The starting design was a 123-residue nanobody set against a STAS domain-containing protein from an unclassified Streptomyces. The target sequence may represent just one domain of that protein.

Target: MLHVTARTGDHVTARLSEDVDLCSTPGLRAVGDRIIDEGCRHHTLDAHDTHRMDDTGITLLITWYSRLEQHGGTLRVIEVQAPSALCSCGSAWTQS

Starting design: QVQLVESGGGLVQAGGSLRLSCAASGSIFSIFAMGWYRQAPGKERELVAAISTGGNTEYADSVKGRFTISRDNAKNTVYLQMNSLKPEDTAVYYCNFGVSLRAMRNGGSSDYWGKGTPVTVSS

Co-folded model of the target and the binder:
Amino acid sequence: MLHVTARTGDHVTARLSEDVDLCSTPGLRAVGDRIIDEGCRHHTLDAHDTHRMDDTGITLLITWYSRLEQHGGTLRVIEVQAPSALCSCGSAWTQS
Amino acid sequence: QVQLVESGGGLVQAGGSLRLSCAASGSIFSIFAMGWYRQAPGKERELVAAISTGGNTEYADSVKGRFTISRDNAKNTVYLQMNSLKPEDTAVYYCNFGVSLRAMRNGGSSDYWGKGTPVTVSS
Repeated sequence: MLHVTARTGDHVTARLSEDVDLCSTPGLRAVGDRIIDEGCRHHTLDAHDTHRMDDTGITLLITWYSRLEQHGGTLRVIEVQAPSALCSCGSAWTQS
Repeated sequence: QVQLVESGGGLVQAGGSLRLSCAASGSIFSIFAMGWYRQAPGKERELVAAISTGGNTEYADSVKGRFTISRDNAKNTVYLQMNSLKPEDTAVYYCNFGVSLRAMRNGGSSDYWGKGTPVTVSS
């Protein structure tokens, strides 16, 4: 299921499901297609939890990318990192 | 609409170099992390190197310091520069992609697998 975590103006951030495949794409499409149809042009998808993808999921993401690009928008797939990388000089995990 | 074209494999003597290329469709290249896998006969396919859309890289320990993955965004192409080749590097090399470096490291590449490009390193 595509879980919207933030929406501001024509930007949306959402979390992808653990699977992006034949079984999960109807739910992903229902949310994602609607947000695109509403005119939100800039999508950031967090794949932190995603570990499996098949041809159906690939096709969905390519379709969203193409629809957004046609209207001057963007699709970015990211993985939200643990904050430890920002604290390498003073490690947040070893300091309170 | 998925296109991945692997090239650059061949026969090379130990200590030599090869450069593998993977040309990807623009949508794949723009959305997904890219990587190289290899499979020697009788062994499991393993991730060798991967590069994110932002240019972050990861390498298998067995190839660190010898192999370099890079991307050319203008050509939608990922390269694997293989230096100081050893007979143990003999395998079929495959290009693939995934949603993130973490996913690819944990076996979460796409299900798309081509024929690969064979690399043979002779002693």

Residues are numbered sequentially along each chain, without an antibody numbering scheme. Every structure and every verdict on binding here came from computation rather than experiment.

The nanobody used its CDR1 and CDR3 loops. In CDR1, Ser27, Ile28, Ser30 and Ile31 lay along the target helix bearing Ile62 and Tyr65, while Phe32 met target Met53 and Leu61. In CDR3, Phe97 rested on target Met53 and Ile58, and Val99 on target Ala47, Thr50 and Met53. Beside this largely hydrophobic patch, binder Ser100 and Arg102 made polar contacts with target Glu79.

The first trial made the change Ile31Thr, at a residue that lay against target Ile62 and Tyr65. Predicted binding was weaker. The threonine only grazed target Tyr65, Leu75 and Val77, and binder Ser30 lost its hydrogen bond to Tyr65. A smaller, more polar side chain probably filled this greasy site poorly.

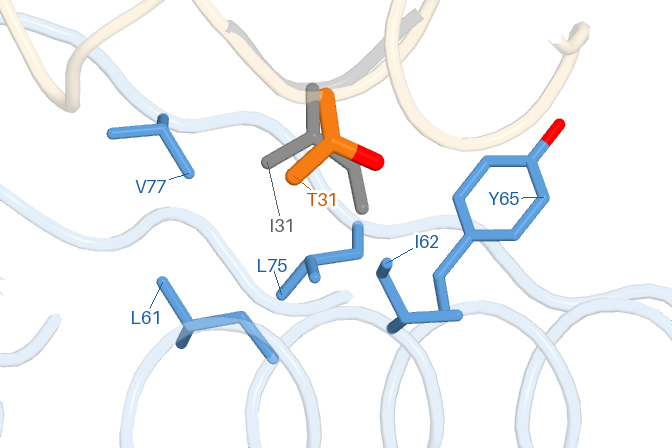
Ile31Thr near target Leu61, Ile62, Tyr65, Leu75 and Val77, with the old side chain gray, the new one orange and target residues blue. Here and below, any dashes link polar atoms that lie close in one sampled model; only those that persist from model to model count as bonds in the text.

The second trial, Glu58Asp, shortened a CDR2 residue with no lasting hold on the target. The modelled interaction stayed about the same, and the change was not kept. Aspartate found no partner either, so the interface presumably had little way to register the difference.

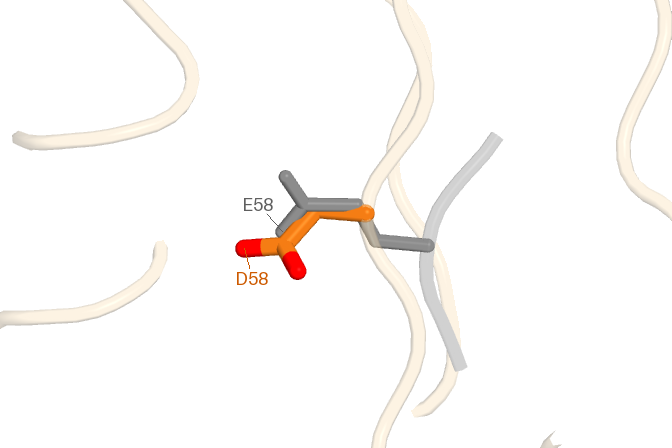
Glu58Asp, with no target residue close enough to be drawn.

In the third trial, Asn56Arg replaced another CDR2 residue that lacked a steady contact. Predicted binding was essentially unchanged, leaving the starting design as the running best. The longer arginine just brushed target Gln81, apparently too lightly to matter.

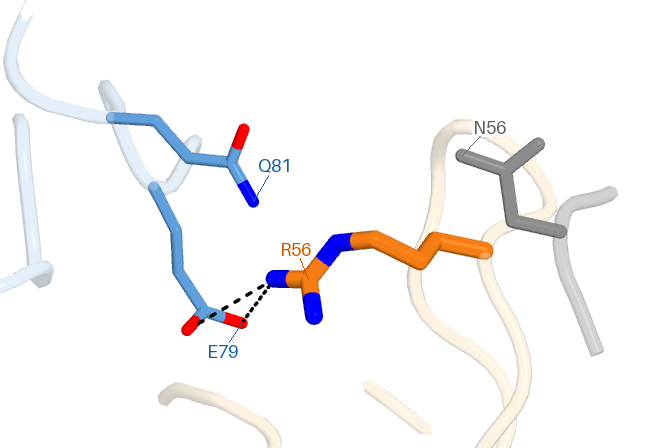
Asn56Arg beside target Glu79 and Gln81.

The fourth trial was Val99Met/Ser100Asn/Arg102Ser. The valine had sat on target Ala47, Thr50 and Met53, the serine had hydrogen-bonded to target Glu79, and the arginine had formed a salt bridge with Glu79 and a hydrogen bond with target His48. The modelled interaction got weaker, and the nanobody shifted. Methionine extended to target Leu61 and Val77, but the hydrogen bonds and salt bridge from positions 100 and 102 disappeared. Those losses may have outweighed the added packing, though no change was tested separately.

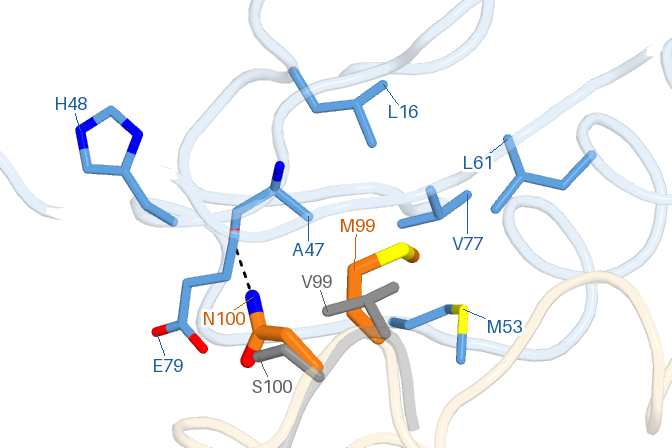
Val99Met and Ser100Asn among target Ala47, Met53, Leu61, Val77 and Glu79.

The fifth trial, Gly54Glu, added a side chain where CDR2 had made no consistent contact. Predicted binding held level, and the change was set aside. The glutamate leaned on target Ile78, and binder Thr53 gained a hydrogen bond to the backbone of target Val77. The contacts do not explain why these additions brought no benefit.

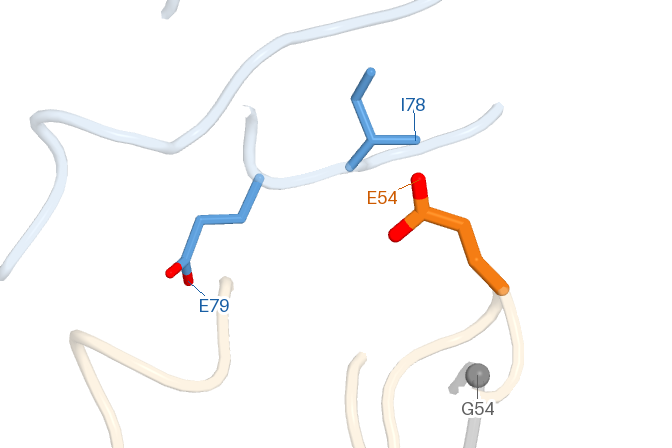
Gly54Glu beside target Ile78 and Glu79.

Arg102Lys, the sixth trial, exchanged the arginine that engaged target His48 and Glu79 for another positive residue. There was little difference in the modelled interaction, so the running best stood. Lysine hydrogen-bonded to the His48 backbone and kept a bond from its own backbone to Glu79, but formed no salt bridge. That bridge thus seemed dispensable.

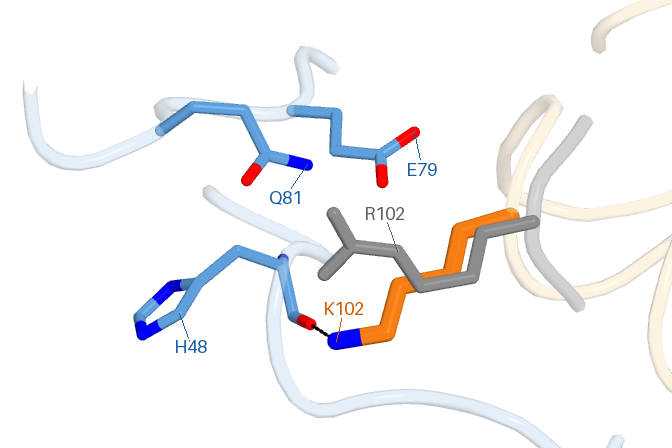
Arg102Lys near target His48, Glu79 and Gln81.

The seventh trial, Ser100Ile/Ser110Ala, removed the hydroxyl groups of a serine bonded to target Glu79 and a serine that skimmed target Met53 and Ile58. Predicted binding weakened. In a shifted pose, the isoleucine touched target Ala47 and Glu79 without the hydrogen bond, and the alanine had no steady contact. Putting hydrocarbon beside a carboxylate may have been costly, but either change could have been responsible.

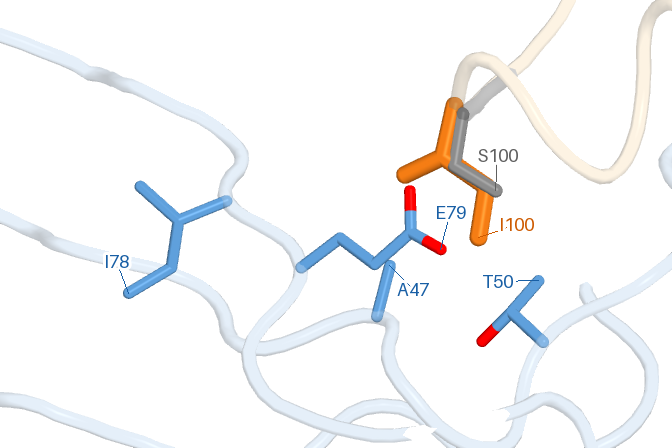
Ser100Ile near target Ala47, Thr50, Ile78 and Glu79.

The eighth trial combined Gly54Glu/Asn56Arg/Asp111Lys. Neither CDR2 residue had a steady contact, and the aspartate lay at the fringe of target Met53 and Asp54. The modelled interaction got stronger, and this design became the running best.

The nanobody settled differently, with Glu54 on target Ile78 and hydrogen-bonded to the backbone of target Glu79, despite their like charges. Binder Arg56 bonded to target Gln81 and formed a salt bridge with Glu79, which binder Arg102 gave up. Binder Lys111 lay against target Asp55, and the bond from binder Thr53 to target Val77 appeared again. Since neither CDR2 change had helped alone, the gain may have come from their cooperation, from the charge reversal near the target's aspartates, or from both.

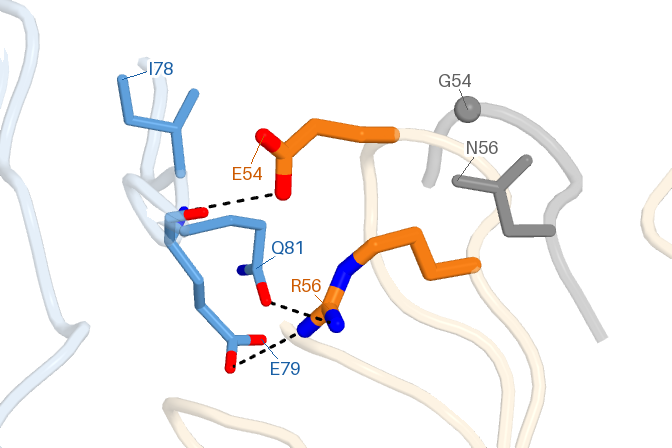
Asn56Arg and Gly54Glu beside target Ile78, Glu79 and Gln81.

In the ninth trial, Ala103Val enlarged a CDR3 residue that now rested on target His51. Predicted binding was stronger, and the valine was carried forward. It spread across target Thr50, His51, Arg52 and Met53, while binder Phe32 regained target Met53 and binder Tyr112 settled on target Ile58. The branched side chain probably fitted this target loop more snugly than a lone methyl group.

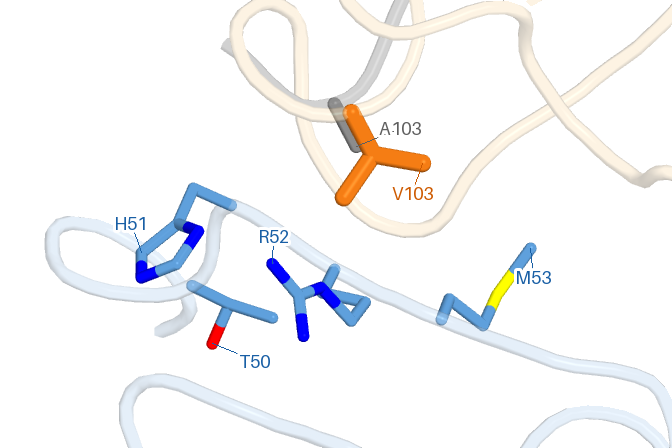
Ala103Val against target Thr50, His51, Arg52 and Met53.

The tenth trial introduced Ser27Pro where CDR1 touched target Tyr65. The modelled interaction was much as before, and serine stayed. Proline met the same tyrosine, suggesting that this contact did not need a hydroxyl group and could tolerate a stiffer backbone.

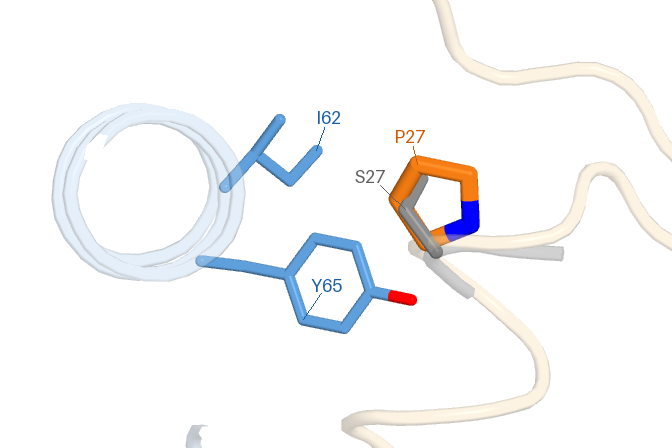
Ser27Pro near target Ile62 and Tyr65.

The eleventh trial was Ile31Val/Tyr112Asn. By then the isoleucine was nestled among target Leu61, Ile62, Tyr65 and Leu75, and the binder's tyrosine covered target Ile58. The pair gave weaker predicted binding. Valine retained only Leu61 and Tyr65, and asparagine scarcely reached Ile58. Both changes withdrew hydrophobic surface, a likely cause, although their shares could not be separated.

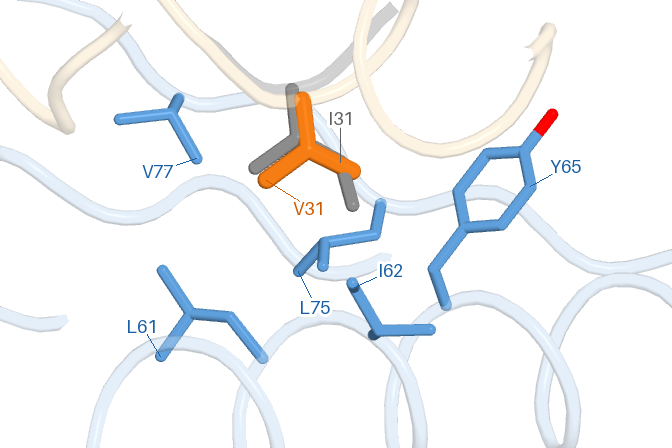
Ile31Val among target Leu61, Ile62, Tyr65, Leu75 and Val77.

In the twelfth trial, Gly98Asp/Arg102Lys altered a glycine in glancing contact with target Met53 and an arginine that touched target His51 and bonded to the backbone of target His48. The modelled interaction grew stronger, and both changes entered the running best. The aspartate remained marginal, and lysine kept the His48 bond. Elsewhere, binder Ile31 formed a backbone-to-backbone hydrogen bond with target Val77, and binder Ser109 met target Arg52 and bonded to the Met53 backbone, though some other contacts lapsed. The benefit may therefore have been indirect, through loop shape. Arg102Lys had been neutral in an earlier background, which is not enough to credit Gly98Asp alone.

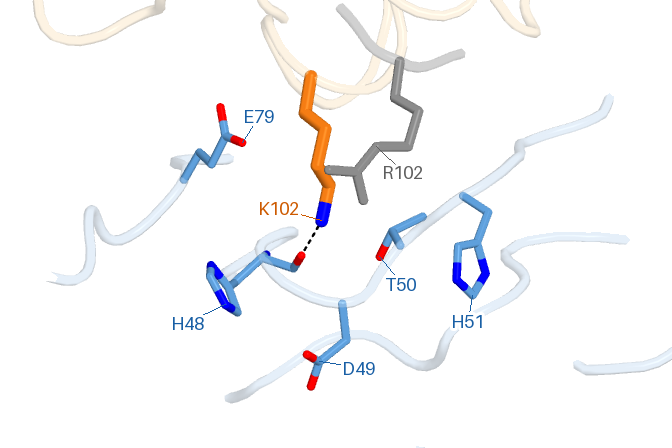
Arg102Lys near target His48, Asp49, Thr50, His51 and Glu79.

The thirteenth trial, Phe97Leu/Val103Ala, trimmed side chains resting on target Ile58 and His51, respectively. Predicted binding became weaker. Leucine had no steady contact, alanine still reached His51, and CDR1 rearranged its contacts along the target helix. Losing the aromatic ring was a plausible cause, but this trial could not distinguish the two changes.

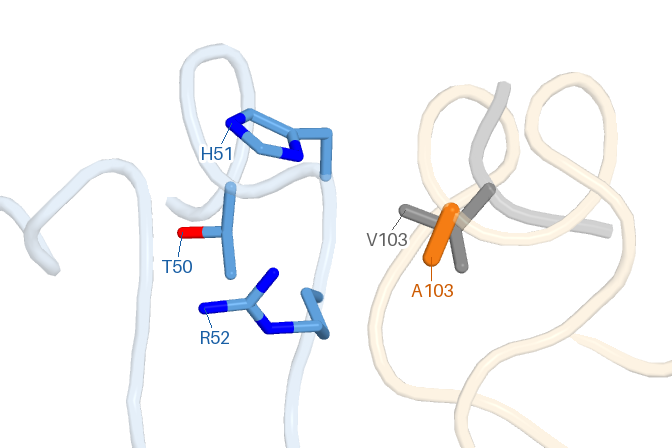
Val103Ala beside target Thr50, His51 and Arg52.

The fourteenth trial made Val103Ala alone, again at the contact with target His51. The modelled interaction was weaker. Alanine kept that contact, but binder Ile31 lost its backbone bond to target Val77, and binder Val99 left target Ala47. Together with the ninth trial, this suggested that valine's bulk helped seat the wider interface.

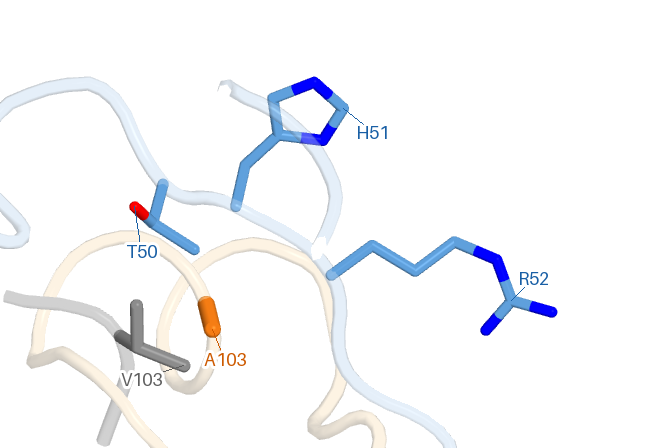
Val103Ala with target Thr50, His51 and Arg52.

The fifteenth trial isolated Phe97Leu, replacing the ring that lay on target Ile58. Predicted binding was far weaker. Leucine still touched Ile58, but the nanobody moved, parting its Ser30 from target Tyr65 and breaking the backbone bond between its Ile31 and target Val77. The ring probably helped set the orientation of the whole binder. The contacts leave unclear why the loss was larger than when Val103Ala accompanied it.

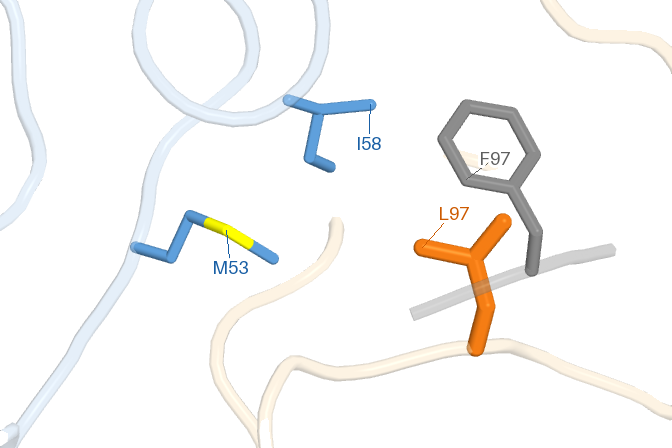
Phe97Leu beside target Met53 and Ile58.

Val103Ala/Ser110Arg, the sixteenth trial, changed the valine on target His51 and a serine lightly touching target Met53 and Ile58. The modelled interaction weakened. Arginine made a salt bridge with target Asp55, bonded to the Met53 backbone and lay along Ile58, yet the backbone bond to target Val77 was lost. These additions apparently could not offset the alanine, which had already been unfavorable alone.

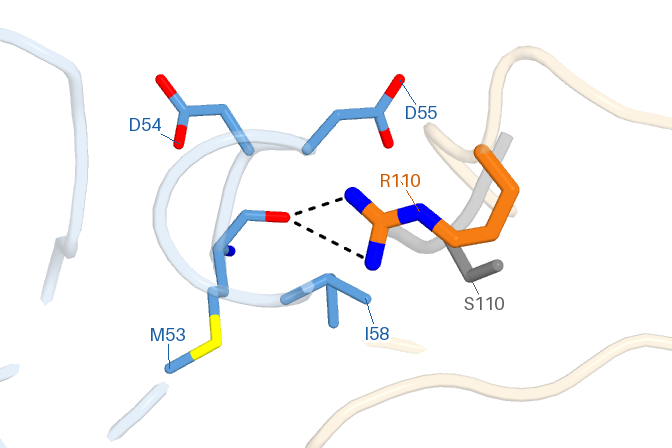
Ser110Arg near target Met53, Asp54, Asp55 and Ile58.

In the seventeenth trial, Tyr112Ile replaced a ring spanning target Asp55 and Ile58. The result was weaker predicted binding. Isoleucine found no stable contact, binder Ile28 came away from target Ile62, and the backbone bond to target Val77 again disappeared. The shorter side chain probably lacked the reach and flat face of tyrosine.

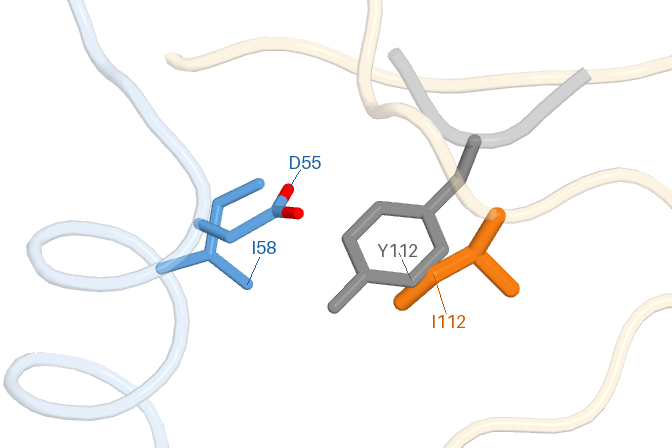
Tyr112Ile beside target Asp55 and Ile58.

The eighteenth trial was Ser109Gly/Ser110Arg. Binder Ser109 had rested on target Arg52 and Met53 and bonded to the Met53 backbone, whereas its neighbor only skirted target Met53 and Ile58. The modelled interaction got weaker. Arginine again engaged target Met53, Asp55 and Ile58, but glycine made no steady contact, binder Tyr112 left Ile58, and the backbone bond to target Val77 was lost. Removing the Ser109 contacts or crowding Tyr112 could explain this, as Ser110Arg was never tried alone.

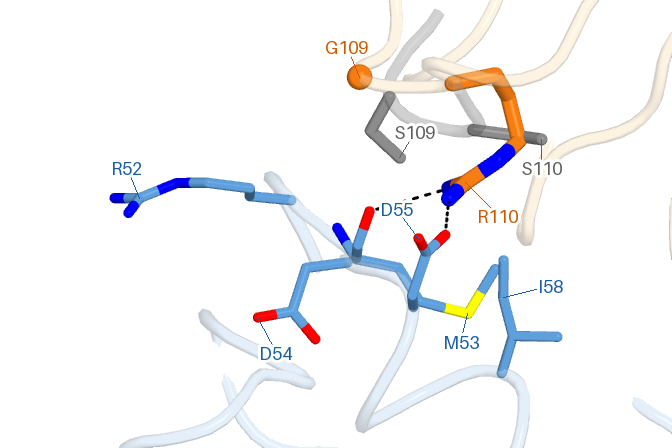
Ser110Arg and Ser109Gly near target Arg52, Met53, Asp54, Asp55 and Ile58.

The best design overall came from the twelfth trial and carried Gly54Glu/Asn56Arg/Gly98Asp/Arg102Lys/Ala103Val/Asp111Lys. Its predicted binding was far stronger than that of the starting design, and its interface was modelled with confidence.

Final design: QVQLVESGGGLVQAGGSLRLSCAASGSIFSIFAMGWYRQAPGKERELVAAISTEGRTEYADSVKGRFTISRDNAKNTVYLQMNSLKPEDTAVYYCNFDVSLKVMRNGGSSKYWGKGTPVTVSS

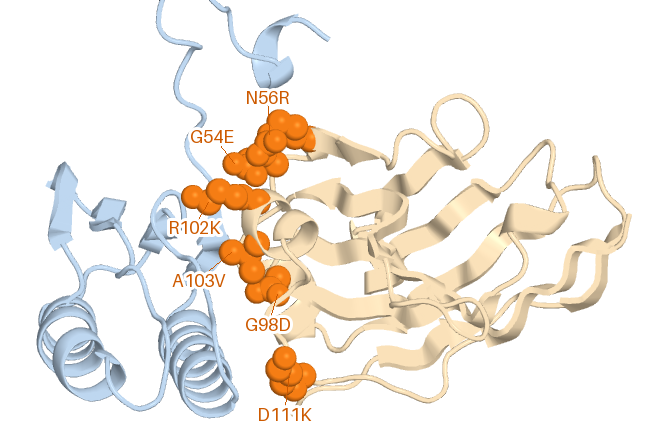
The whole final complex, with the target pale blue, the binder pale orange and side chains that differ from the start as orange spheres.

For this target, the predictions favored a well-filled hydrophobic center: binder Ile31 among target Leu61, Ile62, Tyr65 and Leu75, and the aromatic rings of binder Phe97 and Tyr112 on target Ile58. Binder Phe32 and Val99 covered target Met53, and at binder position 103, valine suited the target's His51 loop better than alanine.

Around that center, the favored design made hydrogen bonds to the target backbone, from binder Ile31 and Thr53 to Val77, from binder Lys102 to His48, and from binder Ser109 to Met53. Its charged residues helped in groups: Glu54 and Arg56 near target Glu79 together with Lys111, and Asp98 together with Lys102. The predictions disfavored smaller side chains at binder positions 31, 103 and 112, and most of all leucine at 97. They also went against the combinations that replaced binder Ser100, Ser109 or Ser110, even when these added packing or a salt bridge.